User: On this target, a tryptophan sits exposed beside a short run of basic residues. What does a patch like that ask of an antibody? The target is a DUF4258 domain-containing protein from Candidatus Woesearchaeota archaeon, and I have a starting Fv.
Target sequence: MIEISVHARVAMSEDGISEEEINMCLERGELEIKQLVQEEMRYGKQLEFKDKTIMVIYTYRKEGTRVITAYLIRRKKWQQNK
Starting heavy and light chains: VH: QVQLQESGPGLVKPSETLSLTCTVSGGSVSNRYILWGWIRQPPGKGLEWIGSIYSDGVSNYNPSLKSRVTISVDTSKNQFSLKMNSMTAADTAVYYCARAQVLRLDVDTSPESIVINYWGQGTLVTVSS VL: QSALTQPPSVSGAPGQRVAISCTGSSANIGAGNGVHWYQQLPRTAPKLLIYGKNFLRSGVPDRFSGSQSGTSASLVITGLQPEDEADYFCQSDDNSLDAVVFGTGTKVTVL

Model: That tryptophan is Trp78, and the basic run is Arg74, Arg75 and Lys76. Aromatic or flat side chains can cover the first, and acidic ones can pair with the rest. The starting Fv is modelled doing both: H:Asn60 and L:Asp98 lie against Trp78, H:Asp56 forms a salt bridge with Arg75, and L:Asp93 forms one with Lys76. The light chain also runs along the strand at Ile33 to Gln35. All binding outcomes in this conversation are computational predictions, and the structures are computed too; nothing here was measured in a lab.

User: How do I read the names?

Model: H: and L: mark the binder's chains, counted sequentially along each rather than in an antibody scheme. Residues without a prefix are the target's. Each mutant is compared with the parent sequence, the best design so far.

User: Is H:Arg32Gly expected to be affinity-enhancing or affinity-reducing?

Model: Expected to be neither, so the parent sequence stays. H:Arg32, in CDR-H1, makes a backbone H-bond to Arg75 while holding its own positive charge near that arginine. Glycine leaves only loose contact. Losing the H-bond and losing the like-charge clash may roughly cancel.

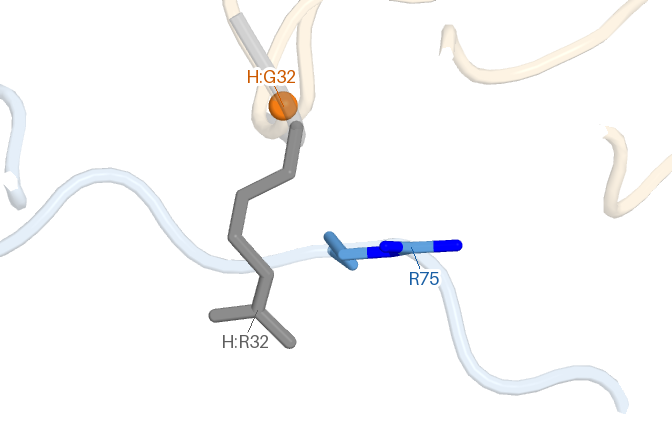
H:Arg32Gly near target Arg75, with the old side chain in gray, the new residue in orange and the target in blue. Throughout, dashed lines are the polar contacts of just the one model drawn; the text goes by what most predictions agree on, which may be fewer bonds.

User: Should H:Asp56Ser/H:Val107Pro/L:Asp98Asn be avoided?

Model: Yes, predicted binding drops sharply, and the parent sequence is kept. In CDR-H2, H:Ser56 swaps the salt bridge with Arg75 for an H-bond. In CDR-H3, H:Pro107 loses the packing on Ile57 and Thr69 that valine had. In CDR-L3, L:Asn98 still covers Trp78 but gives up its contact with Gln80 and its H-bonds to the backbone of Gln79 and Gln80. Lost charge and lost packing are both plausible causes, but the three mutations can't be separated here.

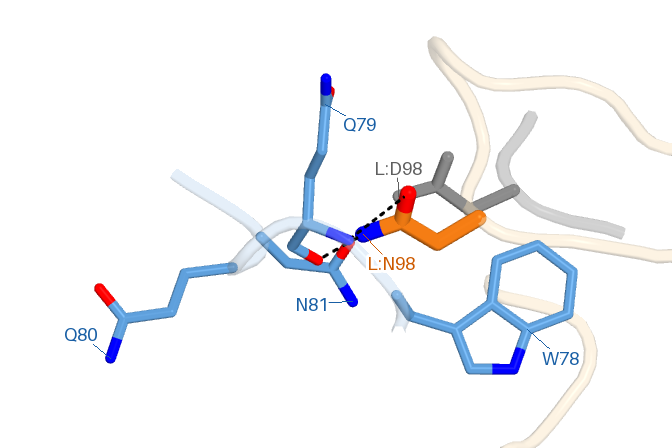
L:Asp98Asn beside target Trp78, Gln79, Gln80 and Asn81.

User: Is H:Asp56Lys something I'd regret ordering, binding-wise?

Model: Probably; binding is predicted to get worse, so the parent sequence stands. H:Asp56 pairs with Arg75, whereas the lysine finds no steady partner on the target. The likely reason is charge: a positive side chain replaces a negative one opposite an arginine. The H-bond from H:Asn31 to Thr53 also disappears in the model.

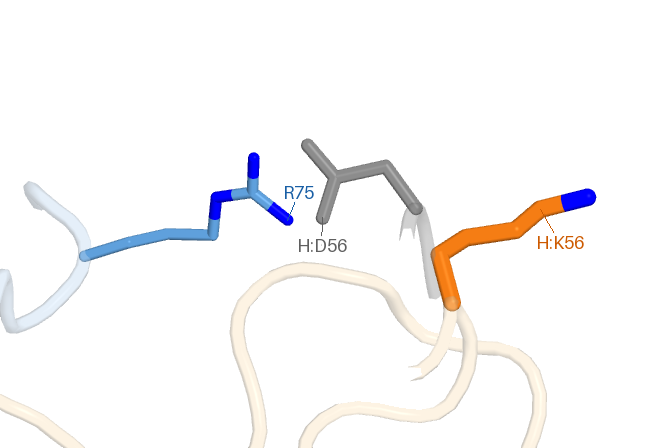
H:Asp56Lys facing target Arg75.

User: Real talk, is H:Ile114Val bad news for binding?

Model: No, good news: predicted binding rises, and H:Val114 joins the parent sequence. This CDR-H3 residue rests on Lys76 and Trp78 before and after. Valine is slightly smaller but still greasy, so it may simply fit better. The contacts don't show why, since L:Asp93 and L:Asp98 each lose some packing nearby.

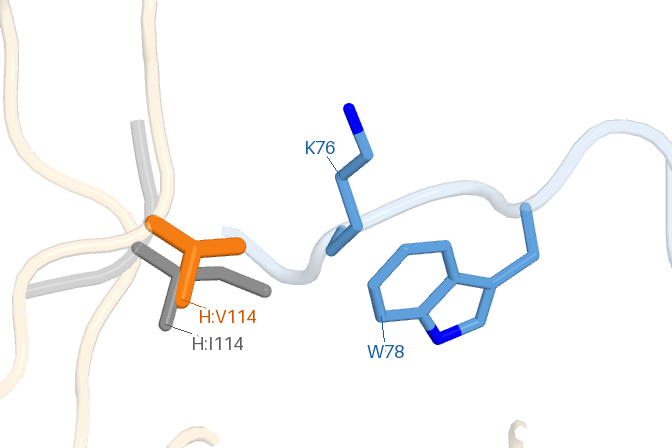
H:Ile114Val against target Lys76 and Trp78.

User: Describe the binding consequence of the H:Asn60Phe mutant.

Model: None, by prediction; the parent sequence is unchanged. H:Asn60, in CDR-H2, already lies against Trp78, and phenylalanine does the same. An aromatic ring beside a tryptophan sounds attractive, but the added bulk seems to bring no net gain here.

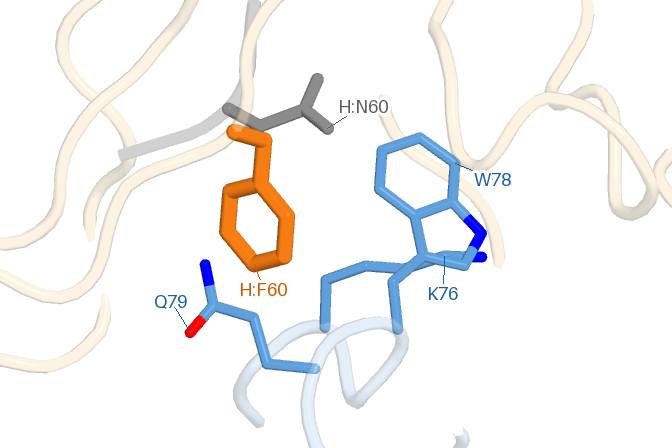
H:Asn60Phe near target Lys76, Trp78 and Gln79.

User: Explain how H:Arg32His/H:Tyr54Leu/H:Leu103Val changes binding to the target.

Model: It is predicted to erode binding, so none of the three is carried forward. H:His32 keeps the backbone H-bond to Arg75. H:Tyr54, in CDR-H2, had packed on Arg75 and H-bonded to the backbone of Lys76; H:Leu54 manages only a light touch on Arg75. H:Val103, in CDR-H3, loses leucine's loose contacts around Ile73. Leucine can't replace the tyrosine's H-bond, which may contribute, but the mutations came together.

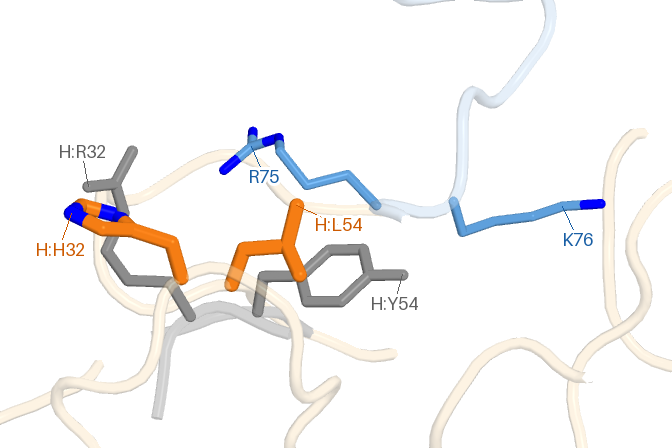
H:Arg32His and H:Tyr54Leu near target Arg75 and Lys76.

User: Would H:Tyr33Asp/L:Ser58Asn/L:Ala99Ile be affinity-enhancing or affinity-reducing?

Model: Expected to be enhancing, and all three enter the parent sequence. In CDR-H1, H:Tyr33 packs on Ile73, Arg74 and Arg75, while H:Asp33 keeps only Ile73. In CDR-L2, L:Asn58 retains the backbone pairing with Glu32 and adds packing on Leu31. In CDR-L3, L:Ile99 touches Trp78 as lightly as alanine did. An acidic residue near two arginines may help through charge, although H:Glu112 loses its salt bridge with Arg74. No single mutation can take the credit.

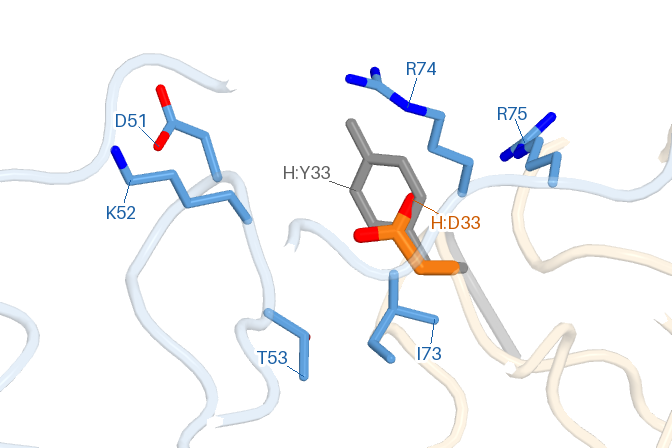
H:Tyr33Asp among target Asp51, Lys52, Thr53, Ile73, Arg74 and Arg75.

User: Should H:Asp108Thr be avoided?

Model: Yes, binding is predicted to drop, and H:Asp108 stays in the parent sequence. Both side chains, in CDR-H3, make only loose contact with His7. Threonine removes a negative charge that may suit a histidine, but so slight a contact explains little with confidence.

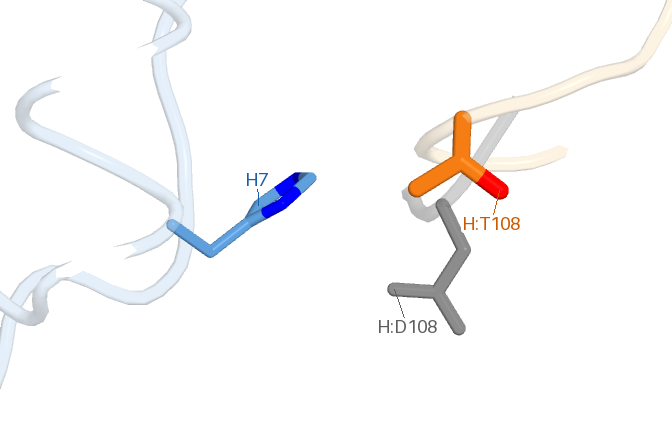
H:Asp108Thr close to target His7.

User: Is H:Leu105Val something I'd regret ordering, binding-wise?

Model: No, it is predicted to improve binding, and H:Val105 joins the parent sequence. Neither side chain touches the target steadily, so any effect is probably indirect. Elsewhere in the model, H:Gln101 and H:Leu103 now pack on Ile73 and L:Asp93 on Trp78, while H:Val58, H:Ser59 and H:Asn60 lose contacts with Gln80 or Asn81. Why the balance favors valine isn't clear.

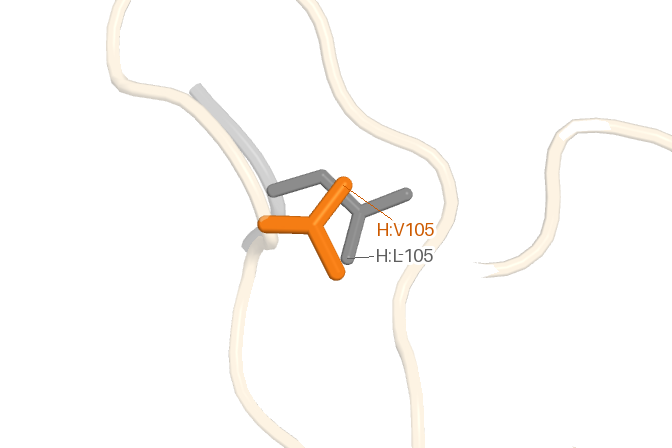
H:Leu105Val in CDR-H3, with no target residue close enough to be drawn.

User: Real talk, is L:Ile99Lys bad news for binding?

Model: No, it's neutral news by prediction, and the parent sequence keeps L:Ile99. Greasy or charged, the side chain only brushes Trp78, so there is probably little at stake at this CDR-L3 position.

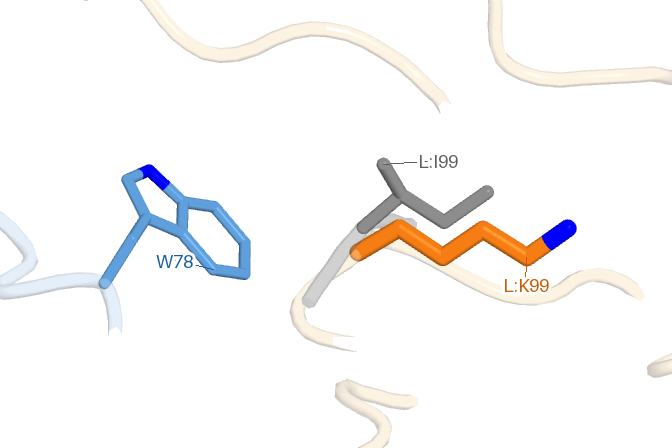
L:Ile99Lys beside target Trp78.

User: And H:Asp33Phe/H:Leu103Phe/H:Arg104Lys: its binding consequence?

Model: None, as predicted, so the parent sequence holds. H:Phe33 trades the contact with Ile73 for packing on Lys52, Arg74 and Arg75. H:Phe103 adds Met55 to leucine's contact with Ile73. H:Lys104 keeps both the packing on Tyr71 and the backbone H-bond to it. Gained aromatic packing may offset the lost acidic charge, but individual effects could be hidden in the sum.

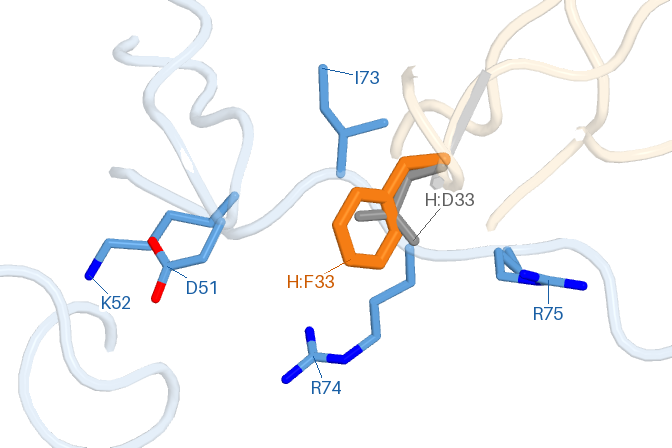
H:Asp33Phe near target Asp51, Lys52, Ile73, Arg74 and Arg75.

User: Explain how H:Asp56Thr changes binding to the target.

Model: It is predicted to leave binding about as it is, and the parent sequence retains H:Asp56. Threonine has no steady contact, so the salt bridge with Arg75 goes. However, H:Asp33 now forms one with the same arginine, which may compensate. H:Asp56Lys, tested when residue 33 was still tyrosine, had no such backup and brought a positive charge as well.

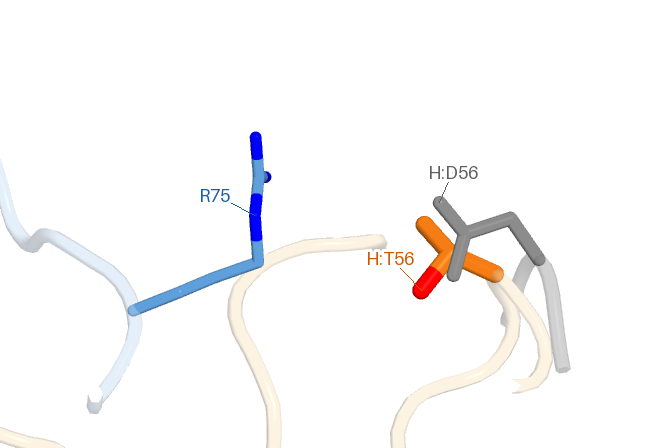
H:Asp56Thr opposite target Arg75.

User: Is H:Tyr54Arg expected to be affinity-enhancing or affinity-reducing?

Model: Expected to be strongly reducing; H:Tyr54 remains in the parent sequence. The arginine still packs on Arg75 but sets like charge against it, and the H-bond to the backbone of Lys76 is lost. Repulsion in this basic patch is the likely reason. Nearby, H:Val114 also loses its hold on Lys76, and L:Asp98 its contacts with Gln79.

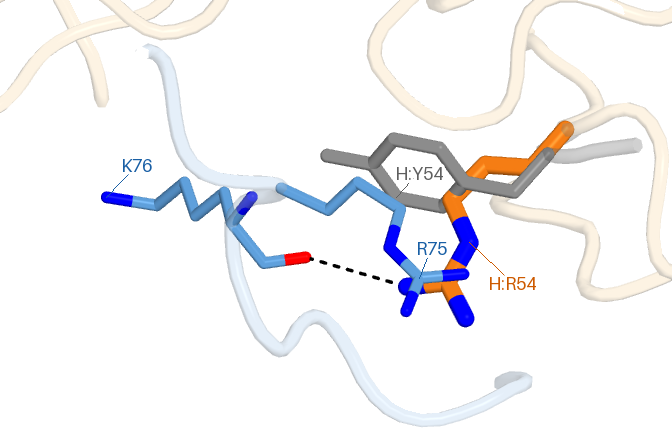
H:Tyr54Arg near target Arg75 and Lys76.

User: Should H:Gln101Glu be avoided?

Model: Not necessarily; it's predicted to be neutral, and the parent sequence keeps the glutamine. Both side chains, in CDR-H3, H-bond to Gln46. Glutamate drops the packing on Ile73, apparently at little cost. The two are similar in size and both polar, which fits the small effect.

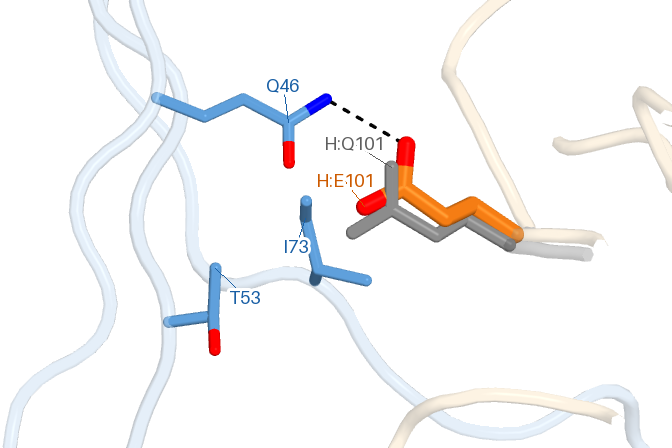
H:Gln101Glu near target Gln46, Thr53 and Ile73.

User: Would I regret ordering H:Leu103Ile/L:Phe55Tyr/L:Leu56Ile, binding-wise?

Model: Probably; binding is predicted to get much worse, and the parent sequence is kept. H:Ile103 has only loose contact where leucine packed on Ile73. In CDR-L2, L:Tyr55 still packs on Ile33 and Gln35, and L:Ile56 keeps its backbone pairing with Lys34. L:Lys53, though, loses its backbone H-bond to Gln35. These changes seem too modest to explain so large a fall, and the culprit can't be singled out.

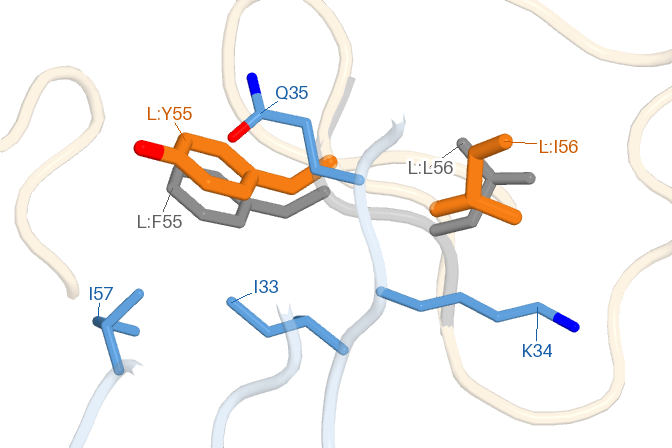
L:Phe55Tyr and L:Leu56Ile along target Ile33, Lys34, Gln35 and Ile57.

User: So which design comes out on top?

Model: The parent sequence as it now stands, with H:Tyr33Asp, H:Leu105Val, H:Ile114Val, L:Ser58Asn and L:Ala99Ile. It is predicted to bind far better than the start.
Best design, heavy and light chains: VH: QVQLQESGPGLVKPSETLSLTCTVSGGSVSNRDILWGWIRQPPGKGLEWIGSIYSDGVSNYNPSLKSRVTISVDTSKNQFSLKMNSMTAADTAVYYCARAQVLRVDVDTSPESVVINYWGQGTLVTVSS VL: QSALTQPPSVSGAPGQRVAISCTGSSANIGAGNGVHWYQQLPRTAPKLLIYGKNFLRNGVPDRFSGSQSGTSASLVITGLQPEDEADYFCQSDDNSLDIVVFGTGTKVTVL

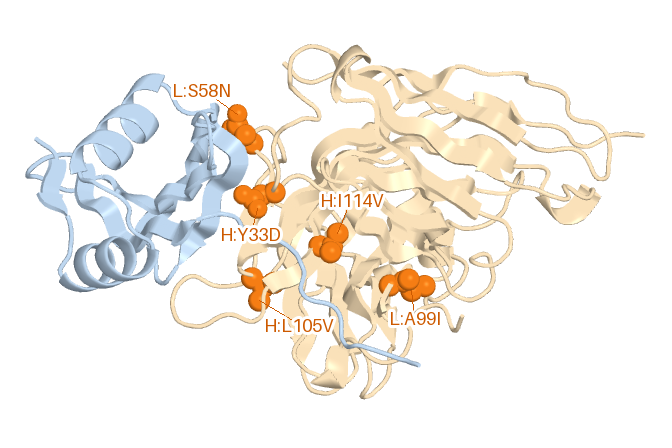
The whole final complex, with the target in pale blue, the binder in pale orange and the side chains that differ from the start as orange spheres.

User: What does this target want from a binder, then?

Model: Going by the predictions, it wants negative charge and a well-placed tyrosine at the basic patch. Position H:54 favors tyrosine, which packs on Arg75 and H-bonds to the backbone of Lys76; arginine there is the clearest thing to avoid, and leucine appeared only in a losing combination. At H:56, aspartate suits Arg75 and lysine does not, though threonine is tolerated with H:Asp33 present. H:Asp33 itself arrived in a winning trio, so its own share is unproven.

Around Trp78, a compact greasy residue at H:114 is favored, valine over isoleucine. H:60 accepts asparagine or phenylalanine, and L:99 accepts isoleucine or lysine. L:Asp98 is worth keeping, with the caution that its replacement was tested only alongside others.

Elsewhere, the predictions favor aspartate at H:108 and valine at H:105, for reasons the contacts leave open. H:101 takes glutamine or glutamate. Leucine is the safe choice at H:103: phenylalanine passed in a neutral trio, while valine and isoleucine appeared only in losing ones. L:Phe55 and L:Leu56, along the Ile33 to Gln35 strand, are also best left alone, though which change did the harm is unknown. Above all, avoid putting positive charge at H:54 or H:56, opposite Arg75.